# A minibinder against an HTH iclR-type domain-containing protein

The target was an HTH iclR-type domain-containing protein from Porphyrobacter sp. CACIAM 03H1.

Target sequence: MINDLHRAAQSSGSYAAVNDSSYADDACLEAAKMLQAQRQKRFSYFSNRAMFTDLCWDILLCLFIGDAEARSASLGELSGAANCSPSTALRWLNVLVEEGIVRIVNHSEHVPEIGVALSAQGHSTMRRYLIDVATDSAPAMQP

Starting binder sequence: PPRPTREQYEKIVRWKERMMREIEEEAARKAGEPGAEEEFEENMEALERIYEAMMRQYMEAVAAAAAA

Folding the sequences together gives this model.
């Protein structure tokens, strides 16, 4: 009984996956290829090199998620999501506004924050990219 | 569609003033570090450009409300 619970806990945890190095190595290779392909696909949808920084990309993902949840984001929320200072987030926001990917919105009637959201162009571009990524990553499902 | 209000205008101004203070305080903390002066100027330029965009958007909304 105790051995069965211990084995079940080990089997349901990642410990069993770690001990099977052949399957874990294959999964890591597939994950690395997937991540590399996702990063490279950005070149097909975004031409400005500034769009490829980790901070800028985190901001774009945060805004896309927020739009799907019917909300805008404050500058403070973006700096938190990108793990950067508000001034750093402001510099990237300026780049994204100049590129027409992001727009400023009135987030609320109450100070102290501004609101940020994807523009129609930015949303369309992100959506096309994300559909492409999702299609490439989807496992084949056959009846 | 609602007309832009004086309160919305004042919010933009107060936000800019707060961000200016934050950028200045950050620059003070980094005083003497390599690149600190350039970073301060870049931050202030980014703030000014965003402020100008916010005010342009506000003024466009005022004009649109007046034309309706």
């Amino acid at each position: 009984m105790i051995n069965d619970l211990h084995r079940a806990a080990q089997s349901s945890g990642s410990y069993a996956a770690v001990n099977d190095s052949s399957y874990a190595d294959d999964a890591c290779l597939e994950a690395a290829k997937m991540l590399q392909a996702q990063r490279q696909k950005r070149f097909s949808y975004f031409s400005n090199r500034a769009m490829f920084t980790d901070l800028c990309w985190d901001i774009l993902l945060c805004l896309f998620i927020g739009d799907a949840e019917a909300r805008s984001a404050s500058l403070g929320e973006l700096s938190g999501a990108a793990n950067c200072s508000p001034s750093t987030a402001l510099r990237w926001l300026n780049v994204l506004v100049e590129e027409g990917i992001v727009r400023i919105v009135n987030h609320s009637e109450h100070v102290p924050e501004i609101g940020v959201a994807l523009s129609a162009q930015g949303h369309s571009t992100m959506r096309r990219y994300l559909i492409d990524v999702a299609t490439d990553s989807a496992p084949a499902m056959q009846p | 569609p609602p007309r832009p209000t004086r309160e919305q205008y004042e919010k933009i101004v107060r936000w800019k003033e707060r961000m200016m203070r934050e950028i200045e305080e950050e620059a003070a903390r980094k005083a003497g570090e390599p690149g600190a002066e350039e970073e301060f100027e870049e931050n202030m330029e980014a703030l000014e450009r965003i402020y100008e965009a916010m005010m342009r958007q506000y003024m466009e909304a005022v004009a649109a409300a007046a034309a309706a």

All structures and changes in binding described here were computed, not measured.

## The rim of the interface

For the E7R+R49P variant, predicted affinity fell relative to the starting design, which remained the running best. Arg49, in the binder's second helix, had formed a salt bridge with the target's Glu98 and rested against Asn94. Proline lost the bridge and only grazed Asn94. Arg7, in the first helix, newly reached the target's Glu109, and the binder's Lys11 gained hydrogen bonds to the target backbone. The lost charge pair and proline's poor fit in helices probably outweighed these gains, though neither mutation was tried alone.

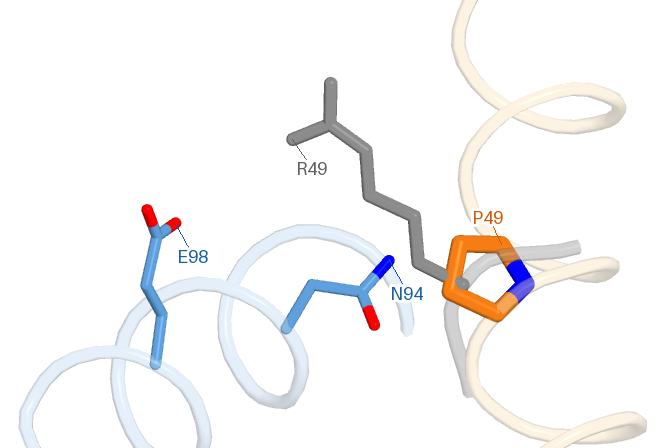
R49P near the target's Asn94 and Glu98, with the old side chain gray, the new one orange and target residues blue. The close-ups each come from a single predicted structure, whose polar contacts are dashed; the text counts only contacts that most of the models share.

The prediction for Q8S was essentially unchanged binding. Gln8, in the binder's first helix, had only brushed the target's Asn106, and the shorter serine made no lasting contact. In this pose there was apparently little to lose, and the running best kept glutamine.

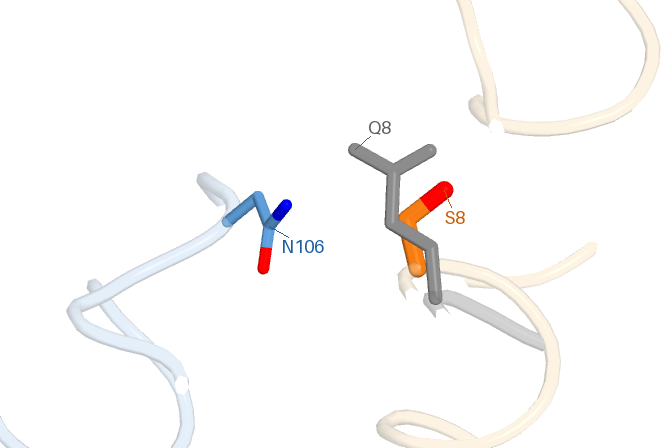
Q8S beside the target's Asn106.

## Along the target's helix

Upon A46F+I50G, the complex was predicted to form far less readily. In the binder's second helix, Ala46 had lain against the target's Leu90 and Arg91, and Ile50 against Leu90, Leu93 and Asn94. The variant could not be placed reliably. Phenylalanine may have crowded a tight spot, while glycine would have removed nonpolar surface and loosened the helix.

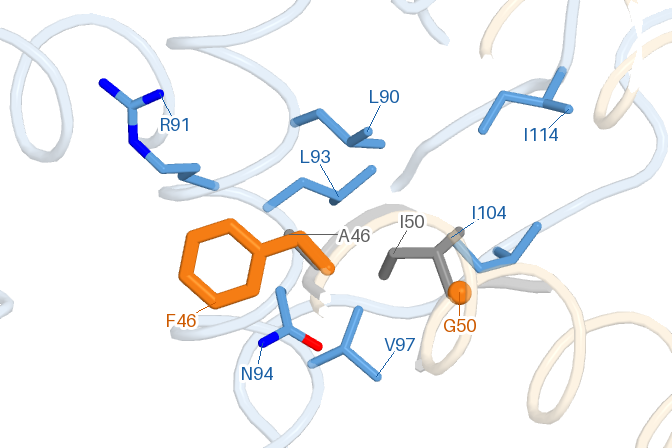
A46F+I50G laid onto the earlier pose, near the target's Leu90, Arg91, Leu93 and Asn94.

The predicted effect of Q8E+N43Y was much weaker binding. Asn43, in the binder's second helix, had nestled against the target's Ser87 and Arg91 and hydrogen-bonded to the arginine. No dependable pose emerged for the variant. Since position 8 had just tolerated serine, the bulky tyrosine was the more plausible cause, although the new charge could have contributed.

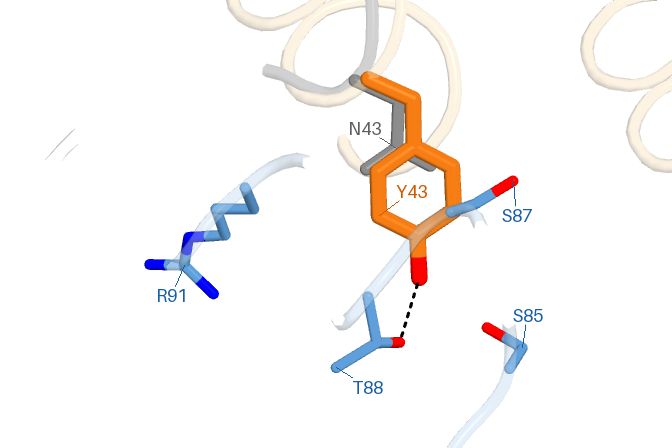
N43Y with the target's Ser85, Ser87, Thr88 and Arg91.

I23K+E26K was, by prediction, a much worse binder. In the binder's first helix, Ile23 had skimmed the target's Ser87 and Leu90, and Glu26 had hydrogen-bonded to Ser87. The variant's position was uncertain. Lysine cannot accept a hydrogen bond as glutamate does, and the added positive charge may have been unwelcome near the target's Arg91.

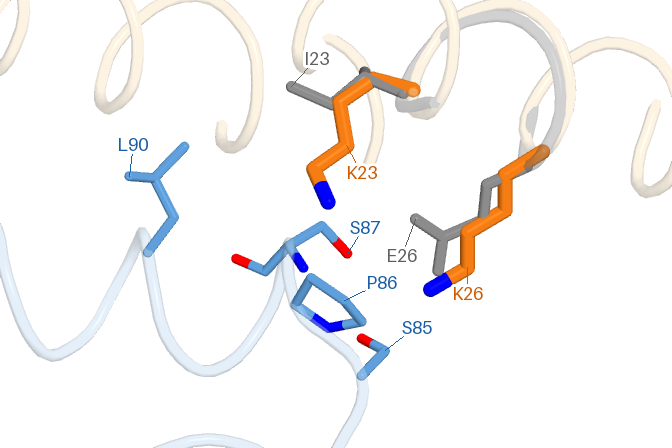
I23K+E26K laid onto the earlier pose, near the target's Ser85, Pro86, Ser87 and Leu90.

## Polar contacts on both binder helices

With R18D introduced, predicted affinity held steady. Arg18, in the binder's first helix, had leaned on the target's Pro112 and hydrogen-bonded to its backbone. Aspartate did neither, and the binder's Met54 also slipped off the target's Ile104. The arginine's contacts therefore seemed dispensable, perhaps because water could replace them, but the mutation brought no gain and was not kept.

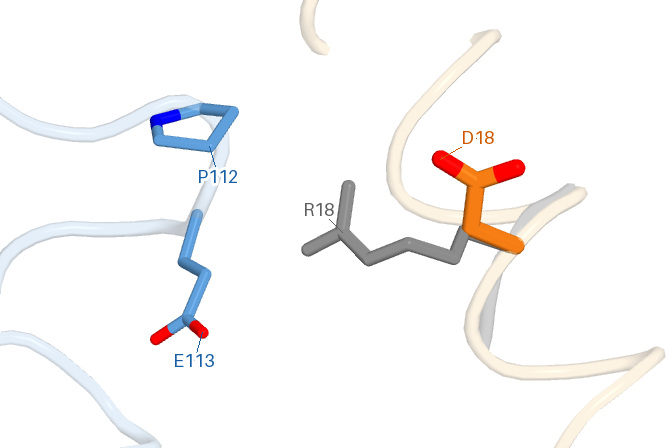
R18D beside the target's Pro112 and Glu113.

For the E42S+N43Q variant, computed affinity dropped below the running best. Binder position 42 only grazed the target's Arg91 before and after. Gln43 still met Ser87 but lost asparagine's hydrogen bond and close contact with Arg91, and the binder's Ala46 shifted from Arg91 toward Asn94. The longer amide may have been misplaced, though removing an acid near the arginine could also have mattered.

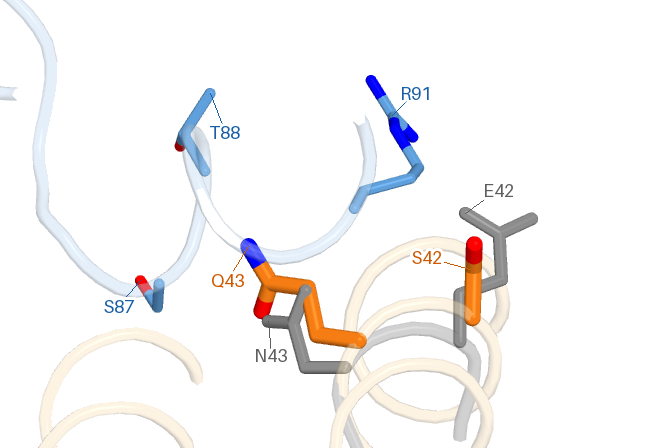
E42S+N43Q with the target's Ser87, Thr88 and Arg91.

For N43W, modelled binding was greatly weakened. The binder's Asn43 had fitted against the target's Ser87 and Arg91, whereas tryptophan left no trustworthy pose. This step isolated position 43 and, together with the tyrosine and glutamine variants, suggested that the site suited a compact hydrogen-bond acceptor.

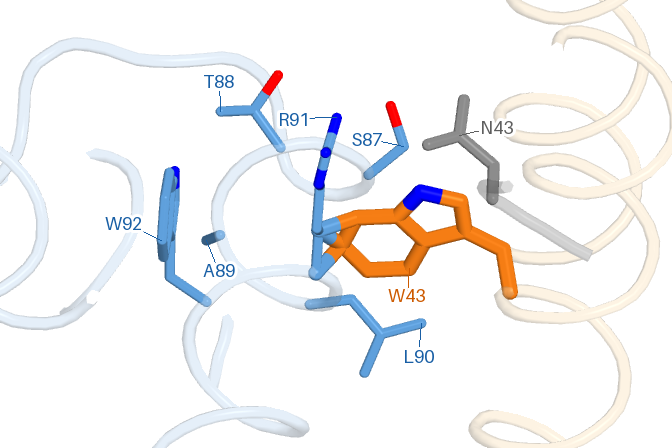
N43W beside the target's helix from Ser87 to Trp92.

Upon I23T+R49W, the modelled complex formed far less readily. Threonine replaced the binder's Ile23, which had lightly touched the target's Ser87 and Leu90, and tryptophan replaced the arginine paired with the target's Glu98. The pose was unresolved. As with proline, the loss of positive charge at position 49 was a plausible cause, but again a second mutation clouded the attribution.

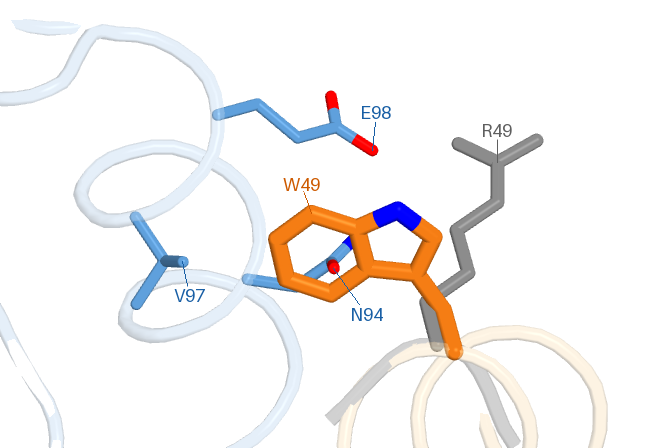
R49W laid onto the earlier pose, near the target's Asn94, Val97 and Glu98.

The expected effect of E26R was weaker binding. The binder's Glu26 hydrogen bond with the target's Ser87 gave way to glancing contacts with Ser85, Ser87 and Thr88. Like the earlier lysine, arginine offered donors and positive charge where these hydroxyl-bearing residues seemed to prefer an acceptor.

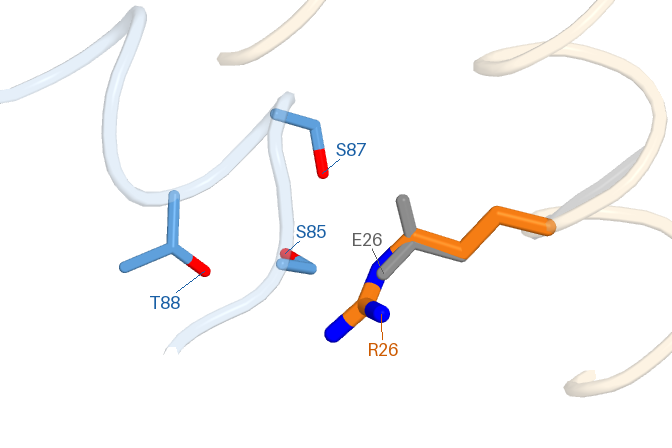
E26R with the target's Ser85, Ser87 and Thr88.

## The surface around Leu90

I50Q was probably a much worse binder, according to the model. The binder's Ile50 had covered the target's Leu90, Leu93 and Asn94, and with glutamine no convincing arrangement was found. Pressing an amide against leucines would strip it of water without supplying new partners, which may explain the result.

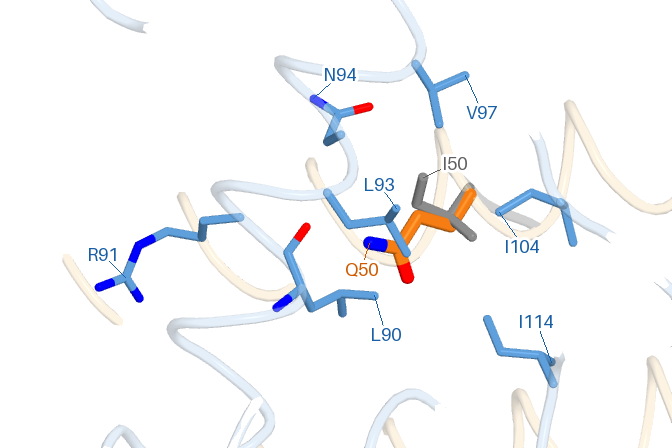
I50Q laid onto the earlier pose, near the target's Leu90, Leu93, Asn94 and Ile104.

With A46E introduced, predicted affinity fell. The binder's Ala46 had sat close against the target's Leu90 and Arg91, and the variant's pose was unreliable. Although glutamate can pair with arginine, this result and the earlier phenylalanine variant suggested that there was little room for more than a methyl group.

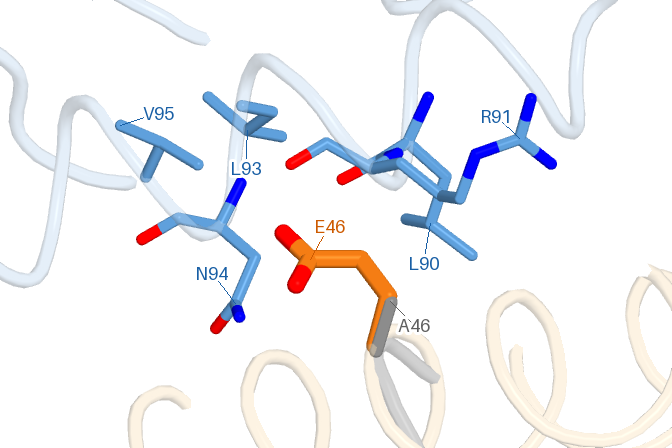
A46E laid onto the earlier pose, near the target's Leu90, Arg91 and Asn94.

For the E7Q+I50V variant, predicted affinity rose, and it became the running best. The binder's Val50 met the target's Leu90, Leu93 and Asn94 just as isoleucine had, while position 7 stayed clear of the target. The visible gain was at the binder's Gln8, which now lay against the target's Asn106 and formed hydrogen bonds involving both residues' backbones. A smaller nonpolar side chain or the loss of a negative charge may have let the binder settle differently, but this step could not separate the two.

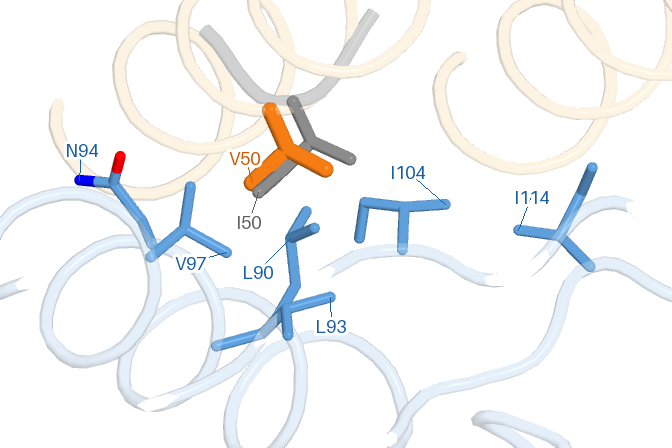
I50V with the target's Leu90, Leu93, Asn94, Ile104 and Ile114.

## The loop from Asn106 to Ile114

The prediction for Q8S+K11N was weakened binding relative to the new running best. There, the binder's Gln8 lay along target residues Asn106 to Ser108, while Lys11 hydrogen-bonded to Asn106 and the backbones of His107 and Val111 and rested on Pro112 and Ile114. Ser8 scarcely reached Asn106. Asn11 kept Pro112 but bonded instead to the backbones of Ser108 and Glu109. The shorter side chains apparently held the loop less well, despite a new salt bridge from the binder's Arg18 to the target's Glu113.

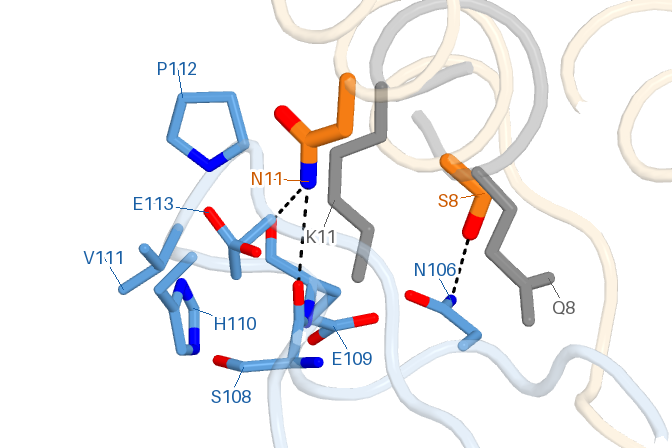
Q8S+K11N with the target's loop, including Asn106, Ser108, Glu109 and Pro112.

Upon Y58W, the complex was predicted to form far less readily. Neither ring at this position in the binder's second helix made steady contact with the target. However, the binder's Gln8 lost its backbone hydrogen bond to the target's Asn106 and its contact with His107 and Ser108, while other contacts appeared, including the salt bridge from Arg18. The larger ring may have disturbed the binder's own packing, but the contacts did not explain so large a drop.

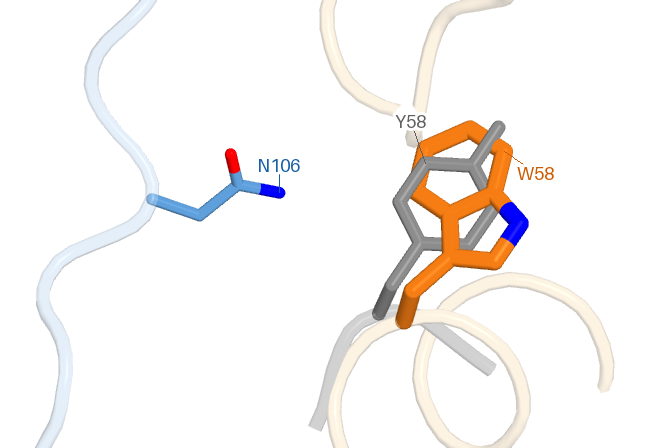
Y58W with the target's Asn106.

The computed effect of K11N alone was weaker binding. The binder's Asn11 again bonded to the target backbone at Ser108 and Glu109, giving up lysine's links to Asn106, His107, Val111 and Ile114. Although unchanged, the binder's Gln8 also let go of Asn106, and a new bond from its Thr5 to the target's Glu109 did not compensate. Lysine's reach and charged tip thus appeared to hold the loop where Gln8 could engage it.

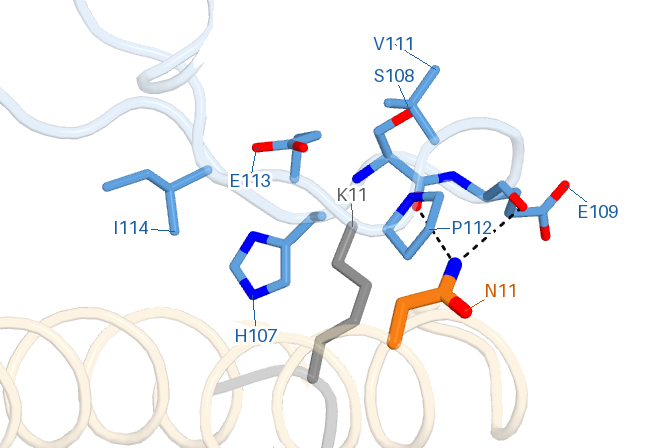
K11N with the target's loop from His107 to Ile114.

T5S+Q8R was predicted to be a worse binder. Thr5, just ahead of the binder's first helix, had only skimmed the target's Ser108, and serine lost that touch. Arg8 kept none of glutamine's contacts with Asn106 to Ser108, and the binder's Lys11 came away from the target's His107 and Ile114. Position 8 was the likelier cause: it had tolerated serine while marginal, but now seemed to matter.

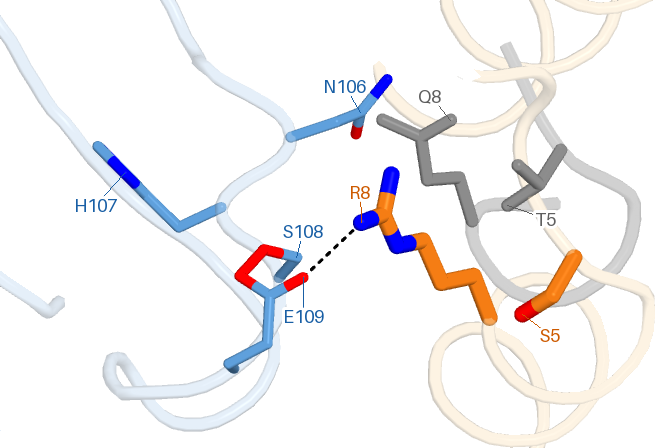
T5S+Q8R with the target's Asn106, His107, Ser108 and Glu109.

## The nonpolar centre

With L47I+V50T introduced, computed affinity fell sharply. Binder position 47 touched the target's Leu90 before and after. Thr50 kept Leu90 and hydrogen-bonded to Asn94 but lost Leu93, and the binder's Gln8 lost its hydrogen bonds to the target's Asn106. Threonine resembles valine in shape, so polarity was a plausible culprit, as with Gln50. Isoleucine's branching near the backbone could also have disturbed the helix.

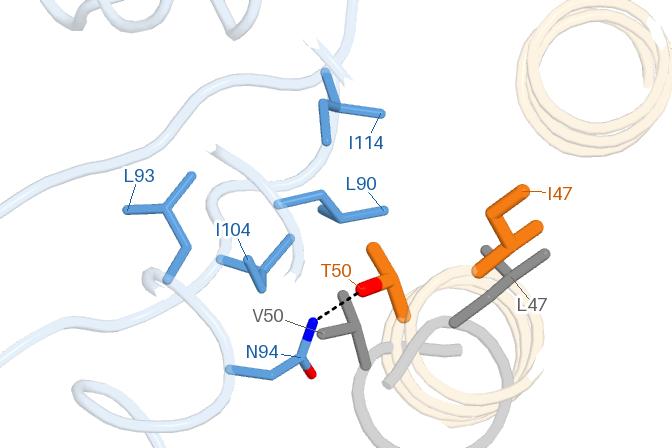
L47I+V50T with the target's Leu90, Leu93, Asn94, Ile104 and Ile114.

For the W15F variant, predicted affinity rose, making it the running best. Trp15, in the binder's first helix, had rested on the target's Leu75, Leu90 and Ile114. Phenylalanine kept the leucines and released Ile114, while the binder's Lys11 gained contact with the target's Glu113 and its Asn43 settled against Arg91. The smaller, wholly nonpolar ring may have suited the leucines and allowed a closer fit on either side.

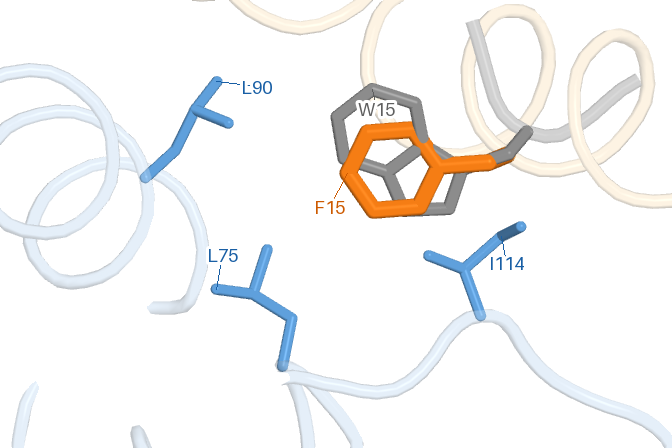
W15F with the target's Leu75, Leu90 and Ile114.

## The whole interface

The best design overall carried E7Q+W15F+I50V. It was predicted to bind far better than the starting design, and its interface was modelled with confidence.

Final binder sequence: PPRPTRQQYEKIVRFKERMMREIEEEAARKAGEPGAEEEFEENMEALERVYEAMMRQYMEAVAAAAAA

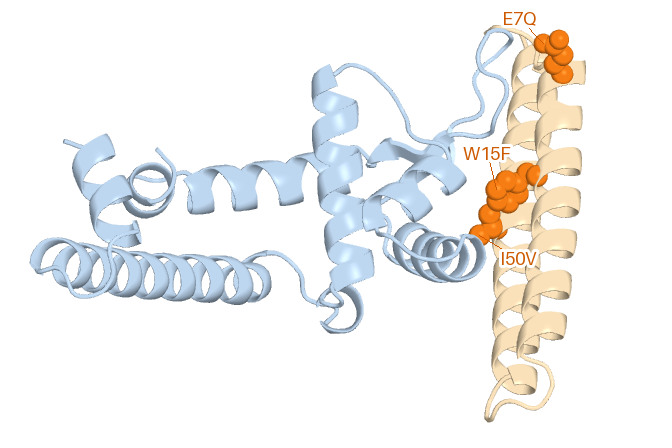
The final complex, with the target pale blue, the binder pale orange and side chains that differ from the start as orange spheres.

The predictions favored moderately sized nonpolar side chains over the target's Leu75 and Leu90: phenylalanine at binder position 15, valine at 50 and a small alanine at 46, supported by Met19 and Leu47. The binder's Met54 and Gln57, never varied, extended the interface to the target's Ile104.

Around this centre, the predictions favored well-matched polar partners. Along the target's helix, these were the binder's Glu26 as an acceptor for Ser87, a compact Asn43 and an acidic Glu39 for Arg91, and a positive Arg49 for Glu98, though the last was only changed in combination and Glu39 was never tested. The target's loop was best held by the amide of Gln8 and the long, charged Lys11, whereas Arg18 was dispensable in the starting design.

The changes to avoid, on these predictions, were larger side chains at binder positions 43 and 46, polar residues or glycine at 50, positive charge at 26, asparagine at 11, replacement of Gln8 once it engaged the loop, and tryptophan at 58, even though that position lay off the contact surface.